# Mutating a minibinder against a 4-oxalocrotonate tautomerase-like protein

The target was a bacterial 4-oxalocrotonate tautomerase-like domain-containing protein.

Target sequence: MPHVNIKYFPVPLSGEQEAALVATLTEAVQNAFGCDGGIVSIALEPVPADEWDPRVYQPEIVERAHLLRKTPNY

Starting minibinder sequence: QNNFSEMELQRVEDENGKPVWIASAGGIFLIKLYYDFPDSDANEYSDEQEALIEKAMIELFSIASKVLFPAYEKLLKALQ

All structures and binding outcomes here were computational predictions, and none was measured.

## Ile28Glu and Tyr34Trp

By the model's reckoning, the Ile28Glu/Tyr34Trp mutant bound as well as the incumbent, the starting design. On the binder's third strand, Trp34 kept the backbone hydrogen bond and packing with target His3 and also reached Asn5. In the binder's loops, position 28 lost its backbone hydrogen bond with target Phe9, and Phe37 slipped off target Phe33. Gains and losses may have cancelled, and neither mutation was kept.

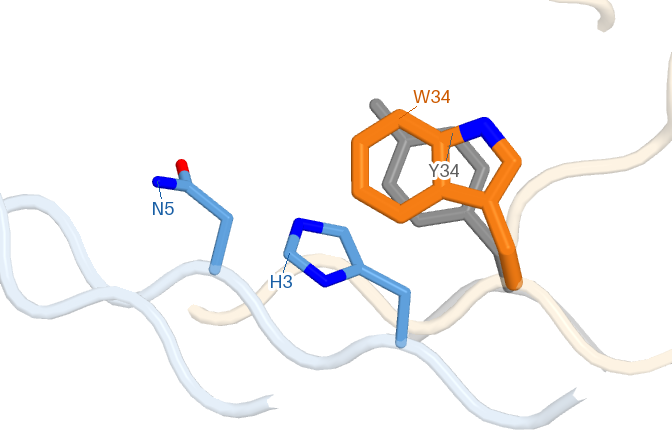
Tyr34Trp beside target His3 and Asn5, with the old side chain gray, the new one orange and target residues blue. Dashes in these pictures mark polar contacts in a single prediction; the text counts only contacts that most of the models share.

## Leu30Arg and Ile31Tyr

Leu30Arg with Ile31Tyr was predicted to leave the binder equally potent. On the third strand, Arg30 traded leucine's packing against target Trp52 for a salt bridge with target Glu60, but its positive charge lay near target Arg64, possibly offsetting the attraction. Tyr31 rested on target Ile6 as isoleucine had. The incumbent stayed.

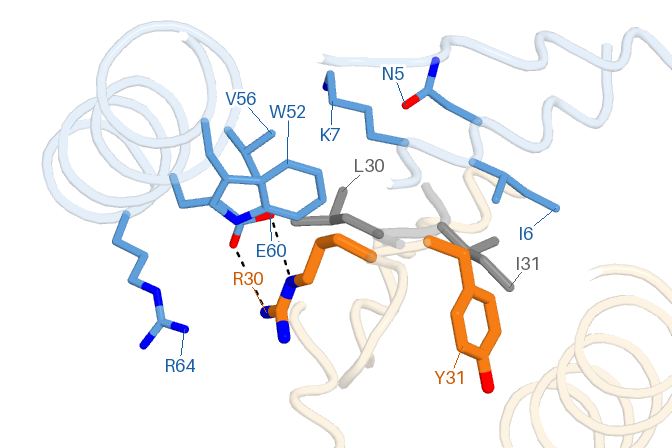
Leu30Arg and Ile31Tyr among target Ile6, Trp52, Glu60 and Arg64.

## Val12Thr and Leu30Gln

In silico, the Val12Thr/Leu30Gln mutant's affinity improved over the incumbent's. On the binder's first strand, Val12 had packed against target Arg64 and Leu68, whereas the more polar threonine only grazed target Glu63. Gln30 left target Trp52, kept the backbone bond with target Lys7 and added a hydrogen bond to target Glu60. Binder Lys32 stopped packing on that glutamate but was also no longer near the like charge of target Arg64. Reduced repulsion may have helped, though neither mutation could be credited alone. Both were carried forward.

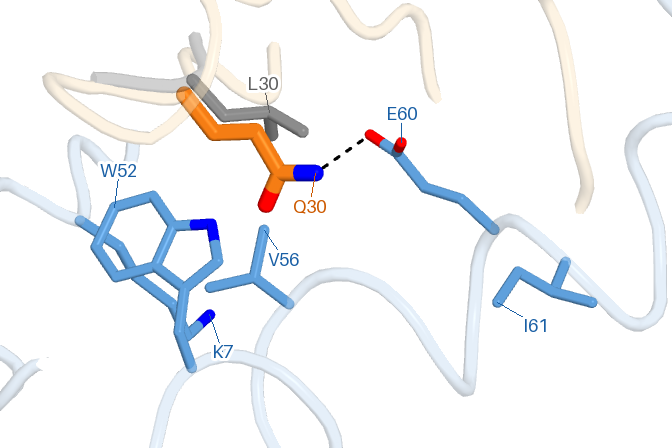
Leu30Gln with target Lys7, Trp52, Val56 and Glu60.

## Leu9Tyr, Ile28Tyr, Tyr35Ile and Leu52Phe

The model rated the Leu9Tyr/Ile28Tyr/Tyr35Ile/Leu52Phe mutant as good a binder as the incumbent. On the binder's helix, Phe52 extended its position's contact from target Phe33 to Ala32. The smaller Ile35 let go of target Pro2, which binder Phe37 picked up. Tyr28 preserved the backbone bond with target Phe9, and position 9 still had no steady contact. None of the mutations was retained.

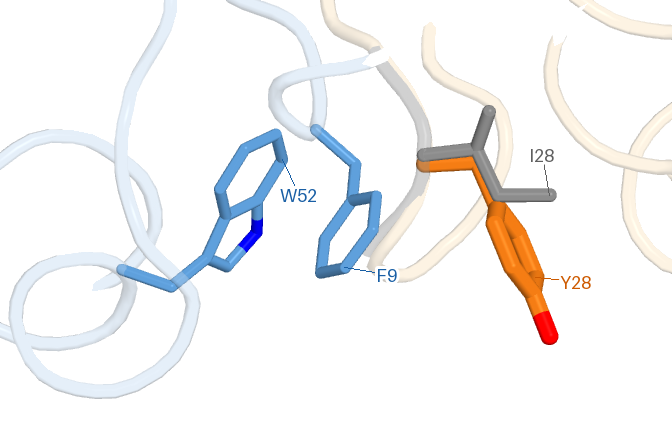
Ile28Tyr near target Phe9 and Trp52.

## Gln30Leu and Tyr35Pro

Gln30Leu with Tyr35Pro was expected to leave binding potency unchanged. Leu30 packed against target Glu60 instead of hydrogen bonding to it, suggesting that the bond was dispensable. Pro35 held target Phe33 but lost Pro2, while neighbouring binder Asp36 gained a hydrogen bond to the backbone of target Met1. The incumbent stood.

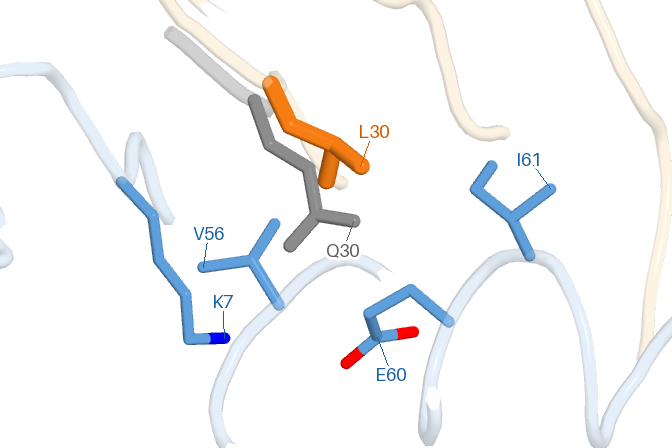
Gln30Leu beside target Lys7, Val56, Glu60 and Ile61.

## Glu59Gln, Ile63Met, Val67Ala and Tyr72Asp

The computed affinity of the Glu59Gln/Ile63Met/Val67Ala/Tyr72Asp mutant declined relative to the incumbent's. Along the binder's helix, Gln59 still brushed target Ala28, Met63 exchanged target Leu25 for Ala28, and Ala67 still met target Leu21. Asp72 lost tyrosine's packing on target Phe9 and Val11, and binder Ala71 and Leu75 also came off that valine. A short, charged side chain facing this hydrophobic loop was a plausible cause, though it was not tested alone. The set was discarded.

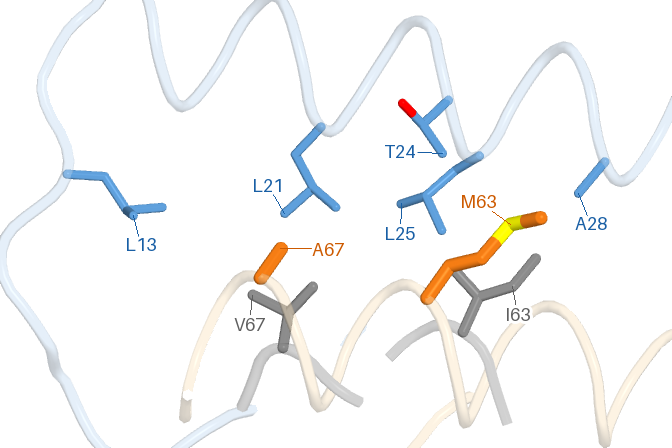
Ile63Met and Val67Ala with target Leu21, Thr24, Leu25 and Ala28.

## Gln10Asn, Tyr35Leu, Leu68Trp and Tyr72Leu

According to the model, the Gln10Asn/Tyr35Leu/Leu68Trp/Tyr72Leu mutant was a weaker binder than the incumbent. Trp68 packed only on target Tyr8 despite its added bulk, and Leu72 kept target Phe9 and Val11. Asn10 lost a glancing contact with target Glu60, Leu35 lost target Pro2, and binder Leu75 left target Phe9. Tryptophan may have fitted poorly, but the contacts singled out no cause. Nothing was kept.

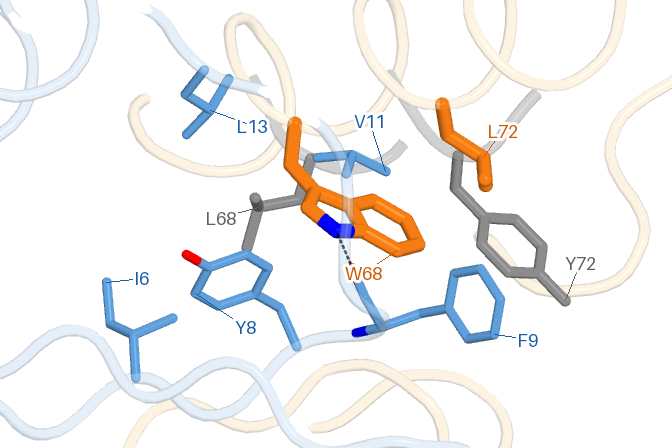
Leu68Trp and Tyr72Leu near target Tyr8, Phe9 and Val11.

## Glu13Val and Phe37Tyr

Glu13Val with Phe37Tyr left the binder's predicted potency equal to the incumbent's. Val13 came just within reach of target Glu63 and His66, where glutamate had made no steady contact, and Tyr37 skimmed target Phe33 as phenylalanine had. Both positions seemed peripheral, and the incumbent remained.

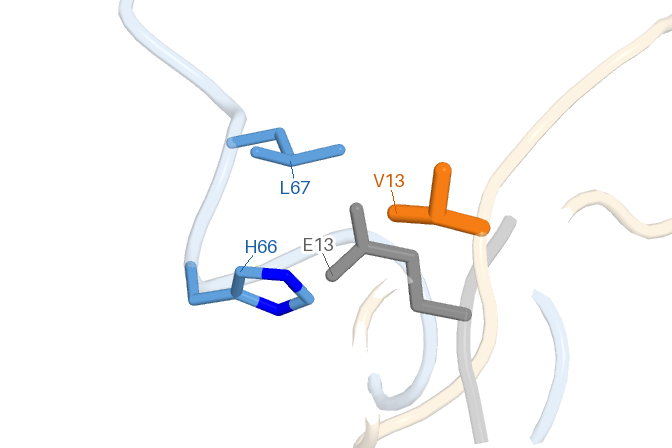
Glu13Val near target His66 and Leu67.

## Glu13Asp, Phe29Tyr, Phe37Ile and Glu59Gln

In silico, the Glu13Asp/Phe29Tyr/Phe37Ile/Glu59Gln mutant's affinity fell below the incumbent's. On the third strand, Tyr29 packed on target Tyr8 as before, while Ile37 lost a faint contact with target Phe33. Position 13 stayed off the target, and Gln59 still grazed target Ala28. Burying a new hydroxyl can be costly, but these contacts did not explain the decline. The mutant was dropped.

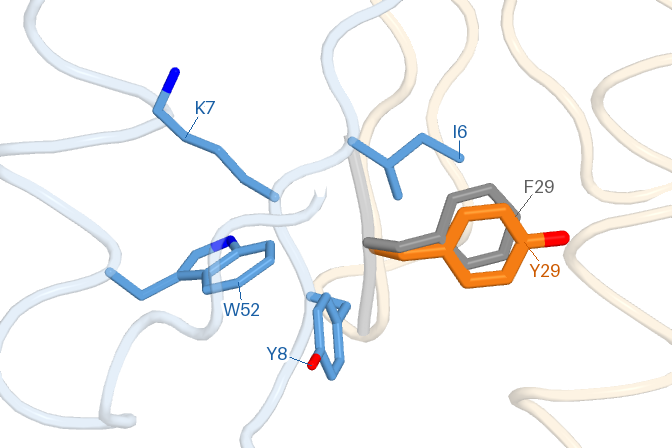
Phe29Tyr beside target Ile6, Lys7, Tyr8 and Trp52.

## Tyr35Pro and Ser65Ala

By the model's estimate, the Tyr35Pro/Ser65Ala mutant bound as well as the incumbent. Pro35 again kept target Phe33 and released Pro2, while binder Asp36 settled against target Met1 and Pro2, perhaps compensating. Helix position 65 had no steady target contact with either side chain. Neither mutation was adopted.

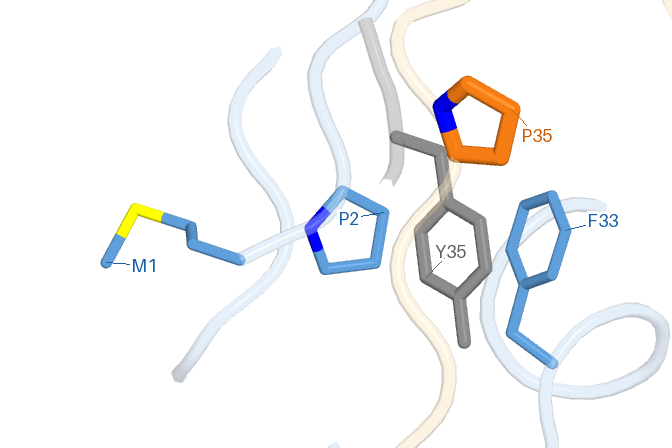
Tyr35Pro with target Met1, Pro2 and Phe33.

## Tyr35Pro and Leu68Tyr

Tyr35Pro with Leu68Tyr was predicted to make the binder neither more nor less potent. Where leucine had met only target Tyr8, Tyr68 also reached target Ile6, Val11, Leu13 and Leu21. However, binder Tyr72 and Leu75 lost target Val11, and Pro35 again gave up target Pro2. The ring seemed to fill a hydrophobic patch at some cost to its neighbours. The incumbent held.

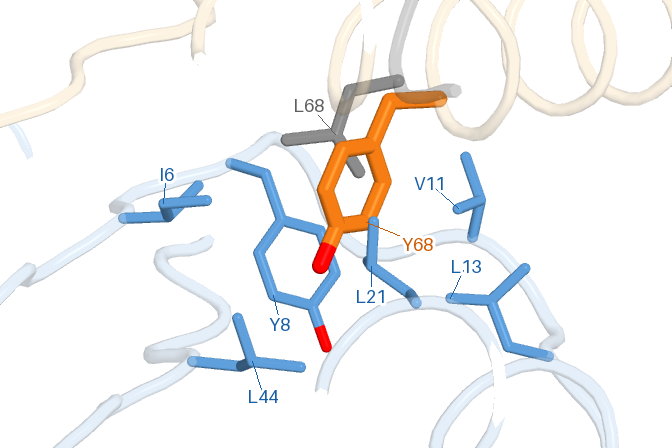
Leu68Tyr among target Ile6, Tyr8, Val11, Leu13 and Leu21.

## Glu13Lys and Leu68Val

The modelled affinity of the Glu13Lys/Leu68Val mutant declined relative to the incumbent's. Val68 still touched target Tyr8, but binder Leu75 lost target Val11, and new contacts elsewhere, including binder Val67 with target Leu13, did not rescue it. Short, branched valine may have filled the space less well and suited the helix less. Position 13 remained out of contact, although its charge reversal could have mattered. Both mutations were discarded.

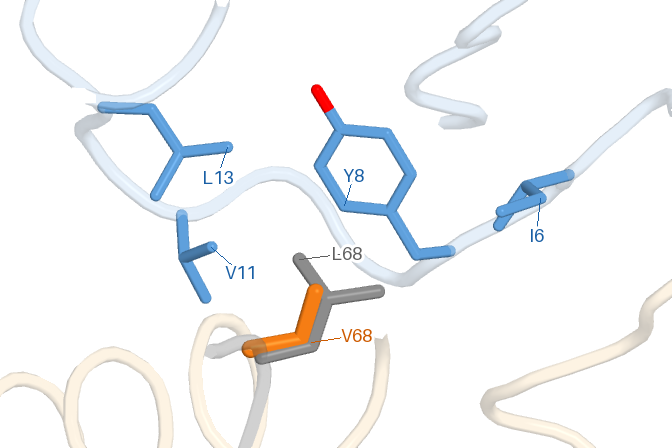
Leu68Val near target Ile6, Tyr8, Val11 and Leu13.

## Thr12Arg and Tyr72Leu

The model judged the Thr12Arg/Tyr72Leu mutant as good a binder as the incumbent. Threonine had only skimmed target Glu63, whereas Arg12 lay against target Arg64. Leu72 preserved the packing on target Phe9 and Val11, suggesting that a hydrophobic side chain could serve there without a ring. The incumbent was unchanged.

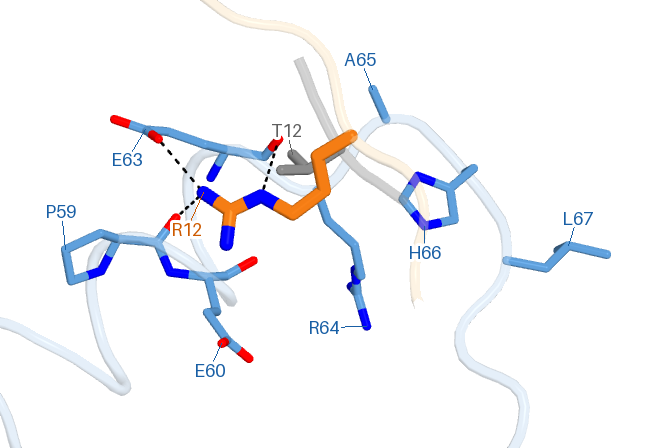
Thr12Arg beside target Glu60, Glu63 and Arg64.

## Gln30Leu and Glu50Ile

Gln30Leu with Glu50Ile was expected to give an equally potent binder. Leu30 exchanged the hydrogen bond to target Glu60 for packing on target Glu60 and Ile61, keeping the backbone bond with target Lys7. Helix position 50 had no steady contact before or after, so leucine and glutamine appeared roughly interchangeable at binder position 30. Neither mutation was taken up.

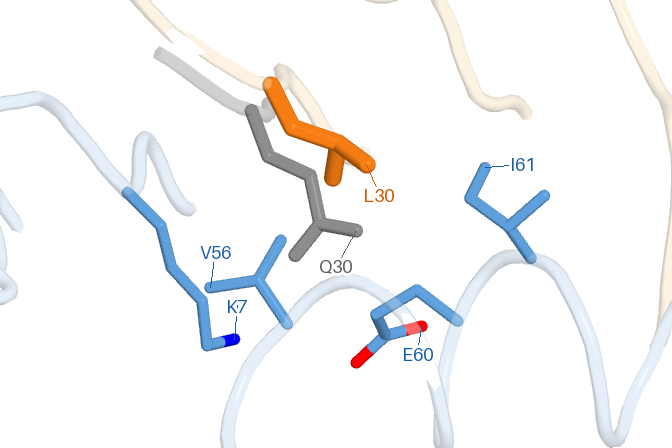
Gln30Leu with target Lys7, Val56, Glu60 and Ile61.

## Ile28Pro, Gln30Leu, Ala56Leu and Leu68Phe

In silico, the Ile28Pro/Gln30Leu/Ala56Leu/Leu68Phe mutant's affinity rose above the incumbent's. On the helix, Ala56 had touched only target Phe33, but leucine also reached target Ala28, Val29 and Ala32. Phe68 spread from target Tyr8 to Ile6, Val11 and Leu21, and, unlike in the Tyr68 mutant, binder Tyr72 and Leu75 stayed on target Val11.

Pro28 kept the backbone bond with target Phe9 and added packing against it, while binder Tyr72 gained a hydrogen bond to that residue's backbone. Leu30 again packed on target Glu60 in place of hydrogen bonding. Fuller hydrophobic coverage plausibly drove the gain, though no mutation was isolated. This mutant became the incumbent.

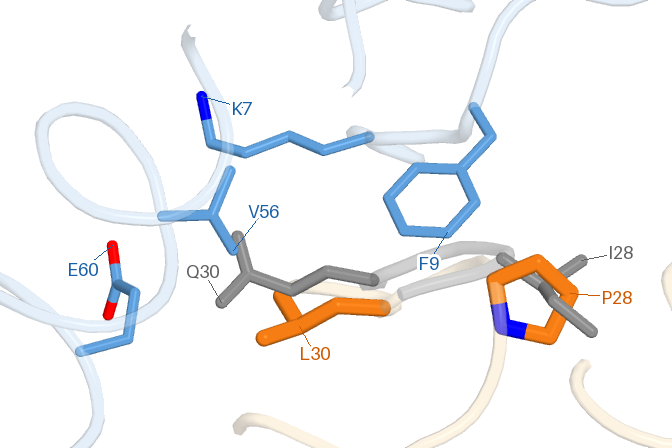
Gln30Leu and Ile28Pro with target Lys7, Phe9, Val56 and Glu60.

## Thr12Val and Pro28Leu

By the model's reckoning, the Thr12Val/Pro28Leu mutant bound more weakly than the incumbent. Val12 packed on target Arg64, which threonine had only brushed. Leu28 kept the backbone bond with target Phe9 but lost the packing, while binder Phe29 left target Ile6 and binder Leu75 left target Pro12. Proline's rigidity may have positioned the loop, or threonine may have suited position 12 better than valine. The mutant was dropped.

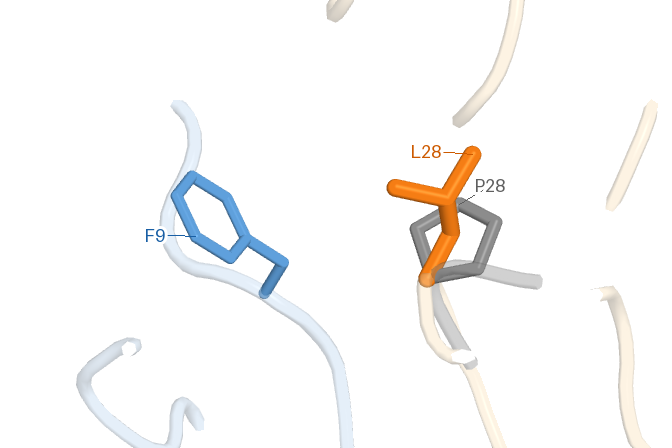
Pro28Leu beside target Phe9.

## Glu13Val and Ser62Asp

Glu13Val with Ser62Asp was predicted to leave potency where it was. Neither position made steady target contact before or after, which fitted that result, although binder Val67 gained packing on target Leu13. The incumbent stayed.

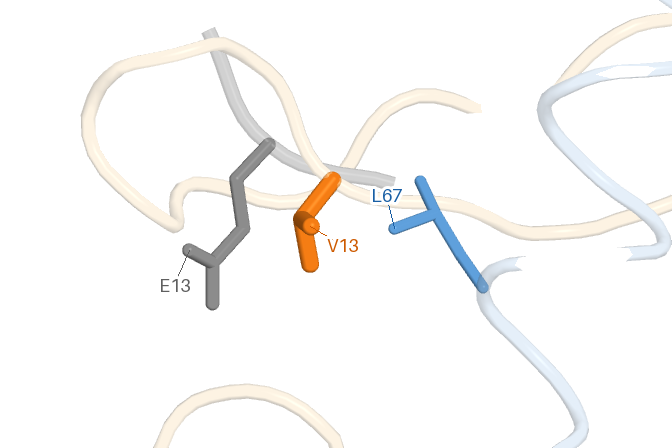
Glu13Val near target Leu67.

## Gln1Asp and Gln10Leu

The computed affinity of the Gln1Asp/Gln10Leu mutant was on par with the incumbent's. Gln10 had grazed target Glu60 and Ile61, and leucine packed on target Ile61 and Leu68 without apparent benefit. The binder's first residue remained away from the interface. Neither mutation was kept.

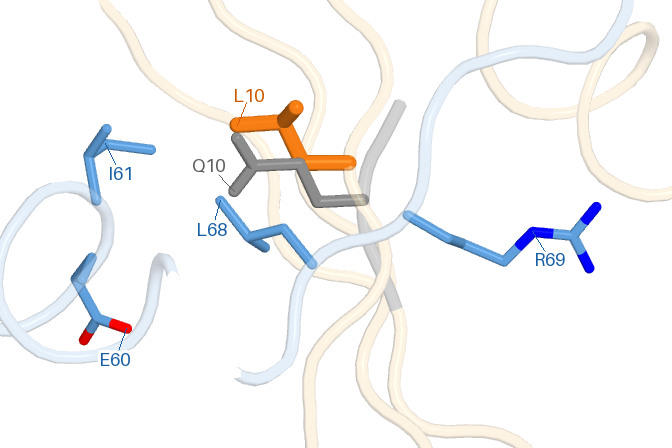
Gln10Leu with target Glu60, Ile61, Leu68 and Arg69.

## The final design

The best design overall was the Ile28Pro/Gln30Leu/Ala56Leu/Leu68Phe mutant. It differed from the start by Val12Thr, Ile28Pro, Ala56Leu and Leu68Phe, position 30 having returned to leucine. It was predicted to bind better than the start, with a confidently modelled interface.

Final sequence: QNNFSEMELQRTEDENGKPVWIASAGGPFLIKLYYDFPDSDANEYSDEQEALIEKLMIELFSIASKVFFPAYEKLLKALQ

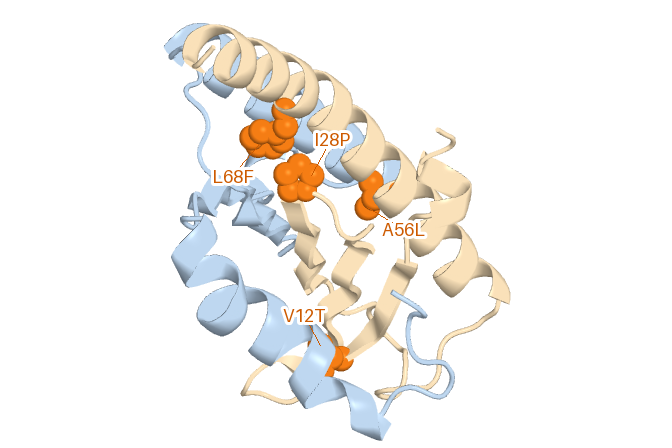
The final complex, with the target pale blue, the binder pale orange and side chains that differ from the start as orange spheres.

## What this target wants from a binder

The predictions favored a binder strand paired with the target's strand, with backbone hydrogen bonds from binder positions 28, 30, 32 and 34 to target Phe9, Lys7, Asn5 and His3, respectively. The best design had proline at 28, hydrophobic Phe29 and Ile31 against target Ile6, and Lys32 in a salt bridge with target Glu60. Binder position 30 accepted leucine or glutamine, and 35 tolerated proline or isoleucine.

They also favored a well-filled hydrophobic helix face. Binder Leu52, Ile53 and Leu56 gathered around target Phe33, while binder Leu60, Ile63 and Val67 followed the target helix from Val29 to Leu21. Binder Phe68 covered target Ile6, Tyr8, Val11 and Leu21, and tyrosine or leucine at 72 covered target Phe9 and Val11.

Choices to avoid, each seen only alongside other mutations in designs predicted to be weaker, included aspartate at binder position 72, valine or tryptophan at 68, tyrosine at 29, and losing Thr12 and Pro28 together. Mutants altering the outlying binder positions 1, 9, 13, 50, 62 and 65 brought no predicted gain.